# Designing a nanobody against a DUF596 protein

The target was a DUF596 domain-containing protein from Enterobacterales: MLTEQQYMERKDTLEGLSMGNLWKNIDPDSVDGRKTLSFDEEKDIFLWFLHQLLSDGTARLASNDVFLPGTVEEQINNFKNVFPKNQDEMDAGAFDGYWFLTEKCPGGIVWIHEDGYQDWT

The starting nanobody was: QWQLVESGGGLVQAGGSLRLSCTASGFISRHYPMGWYRQTAGNEREWVAFILGDDSTYYADSVKGRFTISRDNAKNTVYLQMNSLKPEDTAVYYCATLSSSATRKKSWGQGTPVTVSS

In silico complex, binder last:
Amino acid sequence: MLTEQQYMERKDTLEGLSMGNLWKNIDPDSVDGRKTLSFDEEKDIFLWFLHQLLSDGTARLASNDVFLPGTVEEQINNFKNVFPKNQDEMDAGAFDGYWFLTEKCPGGIVWIHEDGYQDWT
Amino acid sequence: QWQLVESGGGLVQAGGSLRLSCTASGFISRHYPMGWYRQTAGNEREWVAFILGDDSTYYADSVKGRFTISRDNAKNTVYLQMNSLKPEDTAVYYCATLSSSATRKKSWGQGTPVTVSS
């Protein structure tokens, strides 16, 4: 998984961006040198990163203008259950991360700022 | 819902160029993916080019190197520069904003016809 420093850097640089952008930028080695993790390794880091953002209050998940119900754990488990099995499914017939724009994706990210401002992606 | 208005289509000879524009009325976050699809008679719409919130761009293999997508967020406008046009590029071109997962809103323009004669 990411180190605390890597987590904090990504939290800062990815703030305001959508799930597909988070997915593309999660690999610590790719950021540093064009190496790619396996799909399952990227998935594990991505879901861990999303879990941290939800748990520390940096973000919430929403769908159709409504925050998702349930606990953070329940929301992450929903993502695990429907997550693409491989890169072809993640591309969804278009490009890397397109799956997050499809109806199969349970929700999108809302960035929560200290003053209460919400950046809906 | 956003209203999208495409312009710039028309008739052009093979090898020529066109610049399509798509302007959105209403507020669109700069983080929304925007792009272009096209459709020929009797076929489903196919994606052509997309630009993401971080300005990453993607192109269908059939248009790579000939088409360029760009965005002017201050004007809520996306452009498609189409160079080296071929008769196979003849289609109705649609601008689209794809719903973010948080809002799940999809908007399509009315389409702008492009005809490339040989």
């Amino acid at each position: 998984m990411l180190t605390e420093q890597q987590y904090m850097e990504r939290k800062d640089t990815l703030e305001g961006l959508s799930m597909g952008n988070l997915w593309k930028n999660i690999d610590p080695d790719s950021v540093d040198g064009r190496k790619t993790l396996s799909f399952d390794e990227e998935k594990d880091i991505f879901l861990w990163f999303l879990h941290q953002l939800l748990s520390d209050g940096t973000a919430r998940l929403a769908s159709n203008d409504v925050f998702l119900p349930g606990t953070v754990e329940e929301q992450i488990n929903n993502f695990k259950n429907v997550f693409p099995k491989n890169q072809d499914e993640m591309d969804a017939g278009a490009f890397d991360g397109y799956w997050f724009l499809t109806e199969k994706c349970p929700g999108g990210i809302v960035w929560i700022h200290e003053d209460g401002y919400q950046d809906w992606t | 819902q956003w209203q999208l208005v495409e312009s710039g289509g028309g008739l052009v000879q093979a090898g020529g160029s066109l610049r399509l524009s798509c302007t959105a009325s209403g507020f669109i976050s700069r983080h929304y993916p925007m792009g272009w699809y096209r459709q020929t008679a009797g076929n489903e719409r196919e994606w052509v080019a997309f630009i993401l919130g971080d300005d990453s761009t993607y192109y269908a293999d059939s248009v790579k190197g000939r088409f360029t997508i760009s965005r002017d967020n201050a004007k809520n406008t996306v452009y498609l520069q189409m160079n080296s046009l071929k008769p196979e590029d003849t289609a109705v071109y649609y601008c689209a904003t794809l719903s973010s997962s948080a809002t799940r809103k999809k908007s399509w323009g009315q389409g702008t016809p492009v005809t490339v004669s040989s």

All three binding loops met the target. In CDR1, binder H31 and P33 touched target G16 and L101, respectively. In CDR2, binder D54, S56 and Y58 hydrogen-bonded to a helix carrying target N21 and K24. Nearby, binder W47 and F50 lay against target F95, and binder Y37 bonded to target Y98. CDR3 reached target A62, N64, D65, F100, G108 and T121, often through their backbones.

The structures and interface effects described here were all computed, and none was measured. Residues are numbered sequentially along each chain, without an antibody numbering scheme. Every substitution was in the binder, and each mutant was built from and compared with the best design so far.

## The aromatic patch and the CDR3 loop

The first mutant combined Y58R and L98F. Binder Y58 had hydrogen-bonded to target K24 and rested against both it and F95, while binder L98 touched target Y98 and L101. The calculation disfavored the pair. No reliable binding pose emerged, so neither the added charge nor the added bulk could be singled out.

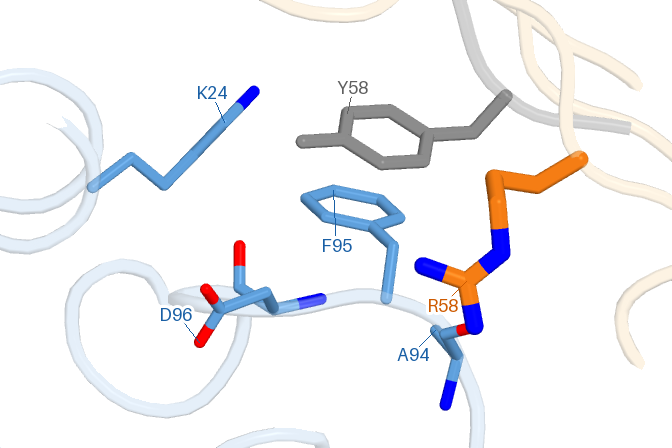
Y58R is shown near target K24, F95 and D96, with the old side chain gray, the new one orange and target residues blue. The close-ups each come from a single predicted structure, whose polar contacts are dashed; the text counts only contacts that most of the models share.

S101A and T103V changed CDR3. Binder S101 had bonded to the backbone of target F100 and touched G107, while binder T103 only grazed target N64, D65 and T121. This mutant was strongly favored by the calculation, and both substitutions were carried forward.

Binder A101 nestled against target A62, G108 and W120 and made backbone-to-backbone hydrogen bonds with N64, D65 and T121, taking over the first two from binder A102. Binder V103 lay against target N64 and D65, while binder S99 and S100 bonded to the backbones of target T121 and F100, respectively. The loop seemed to have shifted by one residue into a closer fit, though this pair alone could not show which substitution was responsible.

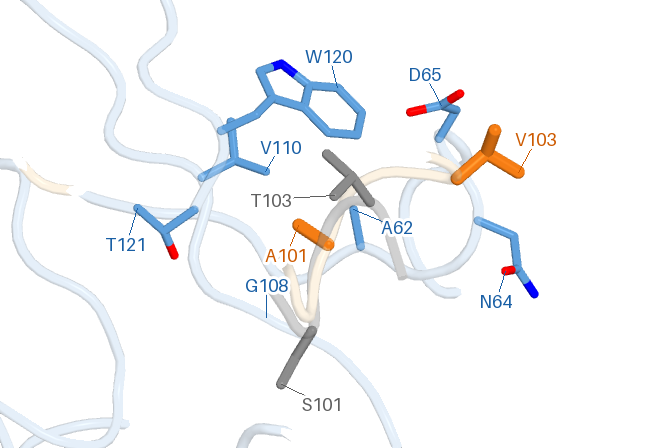
S101A and T103V are shown with target A62, N64, D65, G108, W120 and T121.

Next came F50K with V103Y. Binder F50 had rested on target F95, and binder V103 on target N64 and D65. The combination was predicted to be severely damaging, and the nanobody could not be placed with confidence. A charge beside an aromatic patch could have been costly, as could a large ring in CDR3.

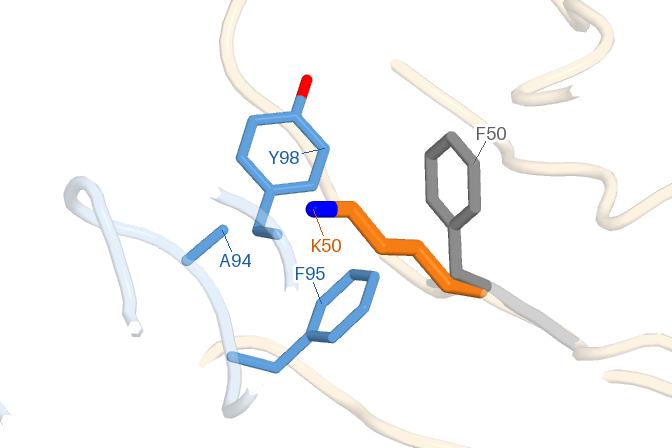
F50K is overlaid on the earlier design's pose, beside target A94, F95 and Y98.

K106S shortened a binder lysine that only brushed target Y98. The calculation strongly disfavored it. The serine made no lasting target contact, and binder A101 lost its packing against target A62 and W120 and its backbone bond to T121. The lysine may therefore have helped indirectly, by supporting the shape of CDR3.

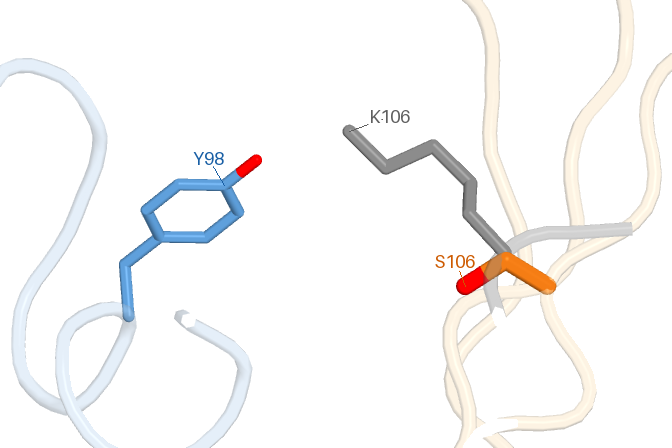
K106S is shown near target Y98.

## CDR2 and the target helix

Y58L put leucine in place of the tyrosine that touched target K24 and F95. It was predicted to be highly damaging, and no dependable pose was found. Leucine lacks both the flat ring and the hydroxyl, but without a pose the cause stayed open.

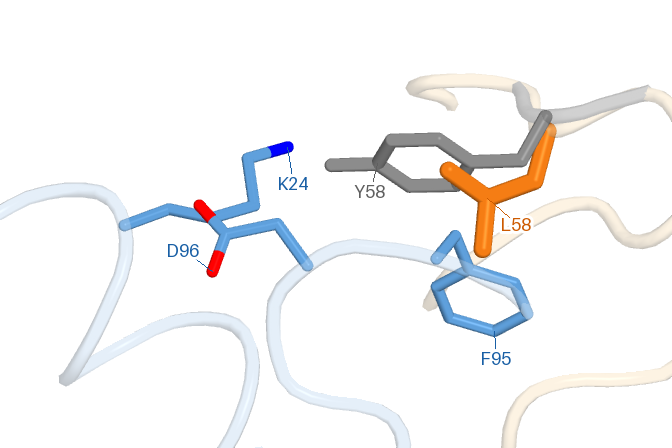
Y58L is overlaid on the earlier design's pose, near target K24, F95 and D96.

G53A and S56D were tried together. Binder G53 had been in marginal contact with target L17 and N21, and binder S56 had hydrogen-bonded to target K24. This mutant was heavily disfavored and gave no trustworthy pose. Although aspartate can pair with lysine, it may have been repelled by binder D54 and D55, or the turn may have needed glycine's flexibility.

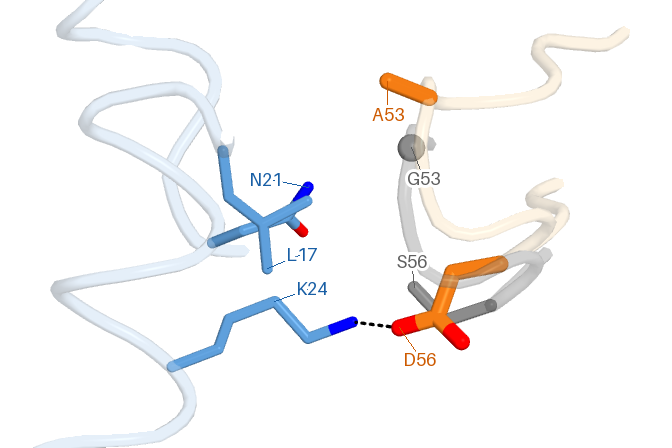
G53A and S56D are shown with target L17, N21 and K24.

Another mutant paired D54S with A101N. In the best design so far, binder D54 touched target L17, hydrogen-bonded to N21 and formed a salt bridge with K24, while binder A101 sat against target A62, G108 and W120. Severe damage was predicted, with no clear binding arrangement. Losing the salt bridge and crowding the alanine's space were both plausible causes.

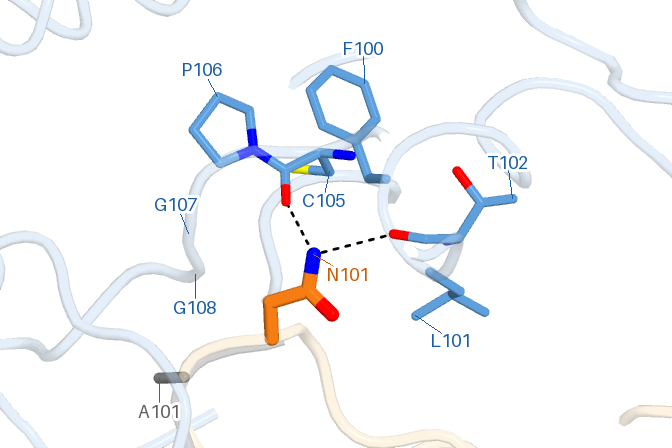
A101N is shown near target F100, L101, C105, G107 and G108.

Y58V placed a short, branched side chain where tyrosine had met target K24 and F95. The calculation disfavored it. Valine kept only the F95 contact, binder D54 switched its hydrogen bond from target N21 to N25, and binder P33 lost target L101. These changes suggested that the nanobody had slipped along the helix.

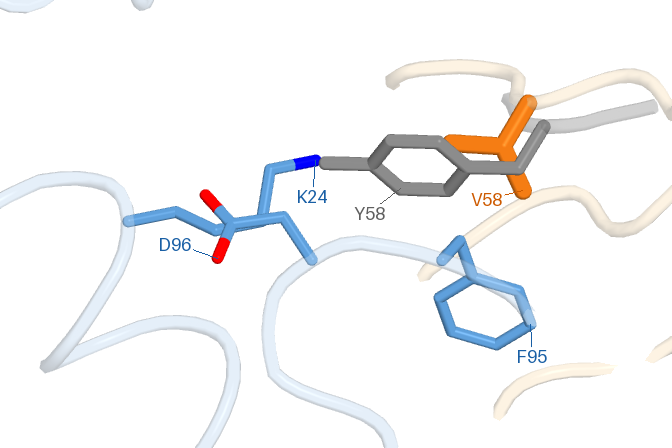
Y58V is shown with target K24, F95 and D96.

Y58N exchanged the same tyrosine, with its contacts to target K24 and F95, for a small amide. It was predicted to be tolerated, with about the same result, and Y58 stayed. Asparagine touched only target F95, so the bond to K24 appeared dispensable. Valine had kept that contact too, but asparagine left the neighboring contacts undisturbed, perhaps because a polar group suited this spot better than an aliphatic one.

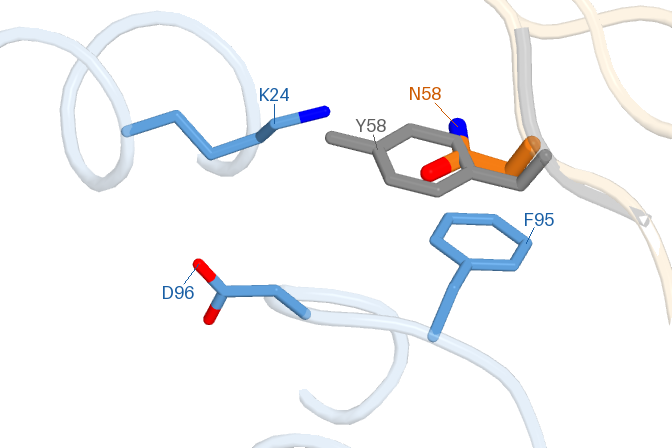
Y58N is shown with target K24, F95 and D96.

L52I changed the shape of a binder leucine that lay against target N21. The calculation strongly disfavored the mutant and produced no reliable pose. Isoleucine branches closer to the backbone, which may have strained CDR2 even though size and hydrophobicity hardly changed.

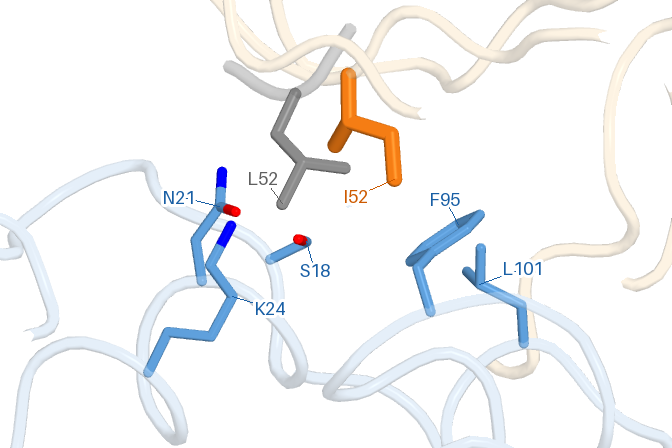
L52I is shown among target S18, N21, K24, F95 and L101.

## The CDR3 backbone contacts and the polar side of CDR2

A101S restored the original serine while keeping binder V103. The alanine had fitted against target A62, G108 and W120, with backbone bonds to N64, D65 and T121. The reversal was predicted to be very damaging.

Of those backbone bonds, serine kept only the one to target N64, and it turned toward target C105 and G107. Binder S100 and A102 regained some of their starting contacts. This isolated alanine 101 as important, probably because its methyl group fitted the site, whereas a hydroxyl drew the loop toward other partners.

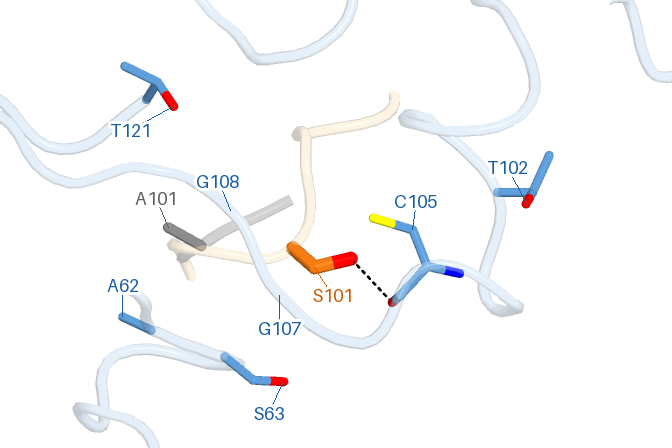
A101S is shown with target A62, C105, G107, G108 and T121.

D54H replaced the aspartate that engaged target L17, N21 and K24. It was strongly disfavored, and the pose became uncertain. Histidine is bulkier and lacks the negative charge, so it probably suited the space beside the target lysine poorly.

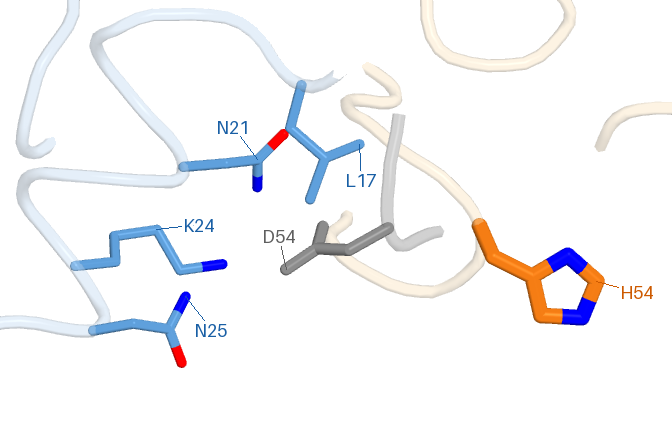
D54H is overlaid on the earlier design's pose, by target L17, N21, K24 and N25.

D54Y and S56I altered two binder partners of target K24, one making a salt bridge and the other a hydrogen bond. The prediction was for major damage, without a credible pose. Larger, more hydrophobic side chains likely matched this polar helix face badly, although their separate effects were unknown.

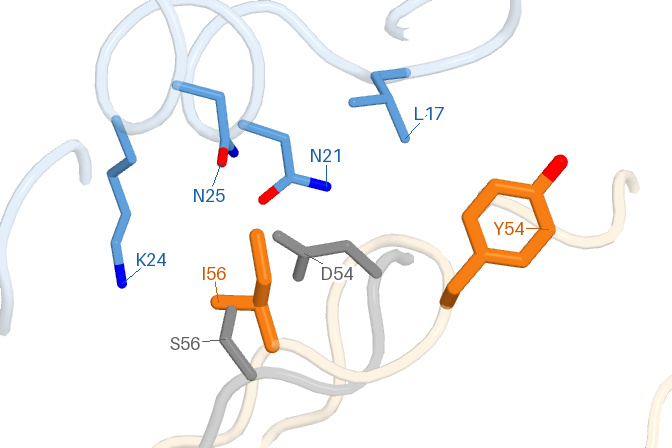
D54Y and S56I are shown with target L17, N21, K24 and N25.

L52V came with D54N. Both original residues had touched target N21, and the aspartate also reached target L17 and K24. The calculation heavily disfavored this mutant and could not settle on a pose. Asparagine keeps roughly the shape of aspartate without its charge, which fitted a role for the salt bridge, but the shorter residue at binder position 52 could equally have been responsible.

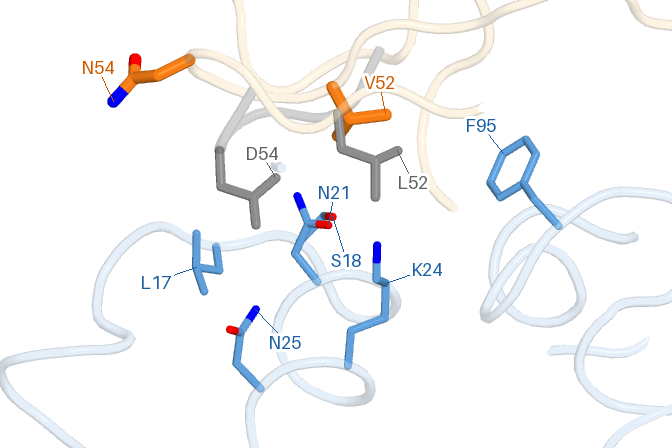
L52V and D54N are shown near target L17, N21, K24 and F95.

## Around target W120, N64 and D65

K105Y introduced a ring at a binder position that had no consistent target contact. It was predicted to be advantageous and became part of the best design so far. Binder Y105 settled against target W120, while binder A101 gave up its own contact with that tryptophan. The broad aromatic surface of tyrosine probably made a better partner for W120 than a flexible, charged lysine.

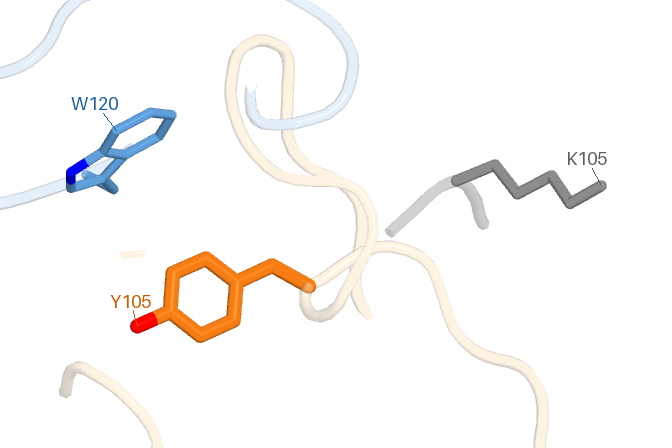
K105Y is shown beside target W120, with the old binder overlaid on the new pose.

S56P and V103P put prolines into two loops. Binder S56 had bonded to target K24, while binder V103 touched target N64 and bonded through its backbone to D65. The pair was strongly disfavored. Binder P56 only skimmed target N21, and binder P103 lay against target N64 and D65 without the hydrogen bond. Proline has neither a hydroxyl nor a backbone NH, which could explain the loss of both bonds.

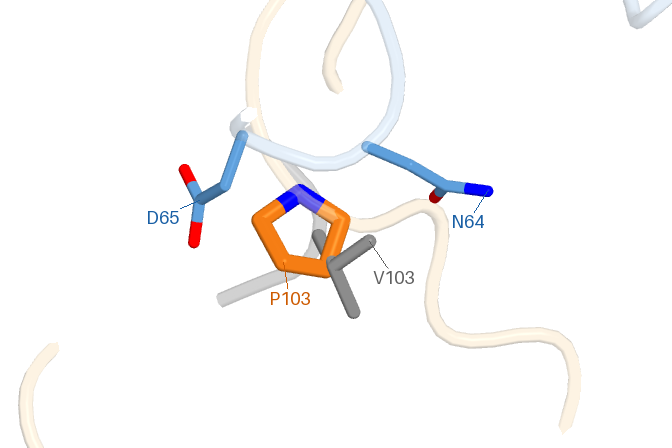
V103P is shown with target N64 and D65.

S100T and A102W enlarged the residues flanking binder A101. The serine had bonded to the backbones of target F100 and T121, and binder A102 had touched target W120. Together they were predicted to be damaging. Threonine kept those bonds and added contacts with target C105, G107 and G108, and the new tryptophan still met target W120. However, binder W47 lost its bond to the backbone of target G93, so the extra bulk may have shifted the framework.

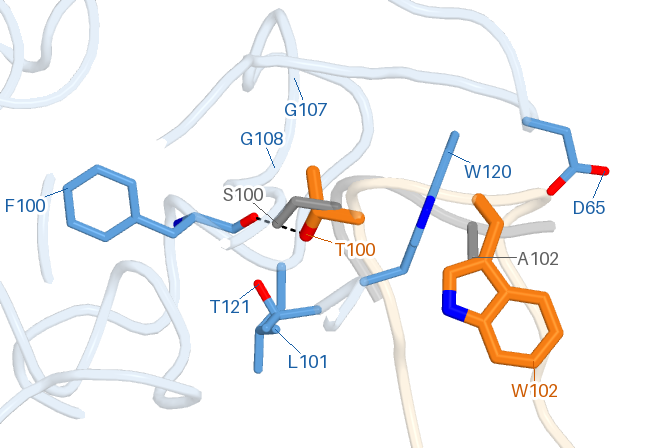
S100T and A102W are shown with target F100, G107, G108, W120 and T121.

## The CDR2 turn and CDR1

D55G removed a binder side chain that made no regular contact with the target. The calculation disfavored it. Glycine made none either, while binder L52 gained contact with target F95 and binder A101 with target W120. The contacts did not explain the result, though a more flexible turn was one possibility.

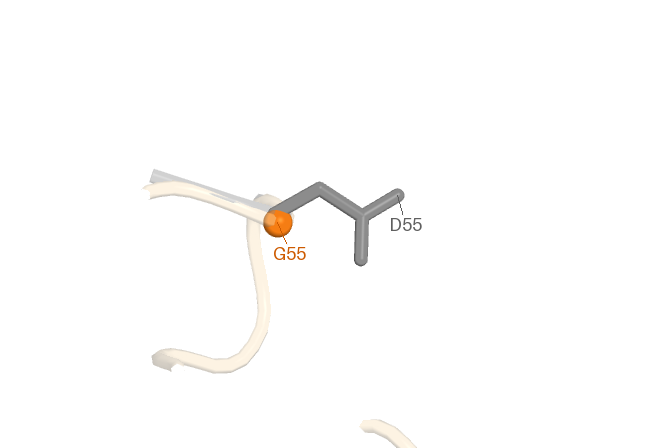
D55G is shown with no target residue close enough to draw.

P33R was combined with G53A. Binder P33 had rested on target S18 and L101, and binder G53 lay at the fringe of target L17 and N21. Damage was predicted for this pair. Arginine kept target S18 but lost L101, and alanine added nothing new. Binder H31 and D54 also stopped packing against target L17 and N21, respectively, suggesting that one or both larger residues had loosened the fit.

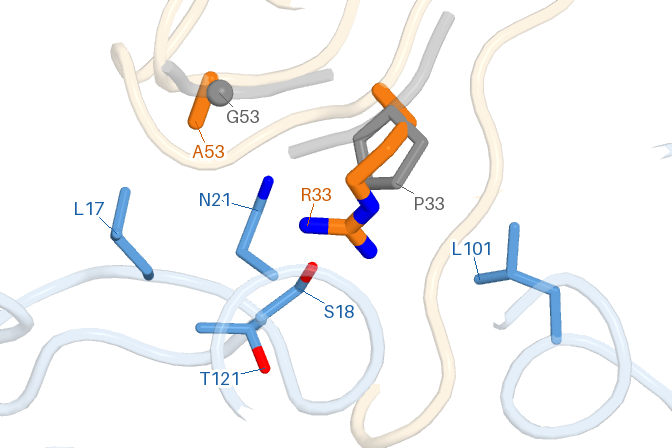
P33R and G53A are shown near target L17, S18, N21 and L101.

## The whole interface

The best design overall carried S101A, T103V and K105Y: QWQLVESGGGLVQAGGSLRLSCTASGFISRHYPMGWYRQTAGNEREWVAFILGDDSTYYADSVKGRFTISRDNAKNTVYLQMNSLKPEDTAVYYCATLSSAAVRYKSWGQGTPVTVSS

The calculation favored it strongly over the starting nanobody, and its predicted interface was moderately confident.

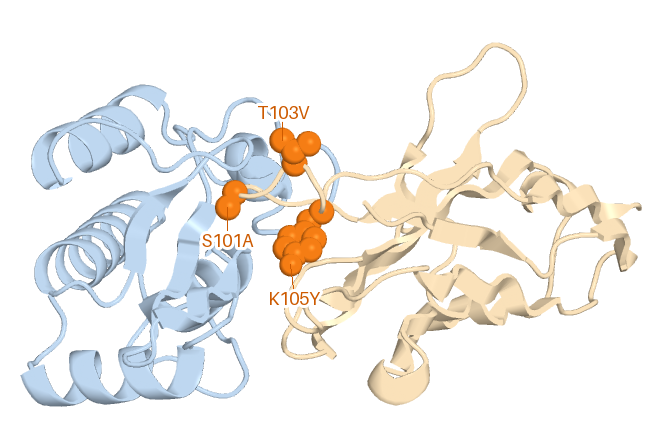
The final complex is shown with the target pale blue, the binder pale orange and the side chains from S101A, T103V and K105Y as orange spheres.

The predictions favored a CDR3 whose positions 99 to 103 hydrogen-bonded to target N64, D65, F100 and T121, largely through backbone atoms. Alanine was clearly preferred to serine at binder position 101, and tyrosine at 105 supplied an aromatic partner for target W120. Valine fitted at binder position 103, though its own contribution was never isolated.

At the target helix, the predictions favored keeping binder L52 and the negatively charged D54. The small, polar binder S56 bonded to target K24, but was only changed in pairs. Binder Y37, W47, F50 and Y58 covered the aromatic patch around target F95 and Y98, with binder P33 and L98 against target L101. Binder position 58 accepted tyrosine or asparagine, while leucine and valine were disfavored.

The calculations argued against stripping binder K106 or D55 merely because they made little contact. Paired substitutions also suggested caution with bulky residues at binder positions 100 to 103, and with prolines where hydrogen bonds were being made. Overall, the predictions favored small side chains where CDR3 met the target backbone, polar partners at the helix, and rings against the target's aromatic residues.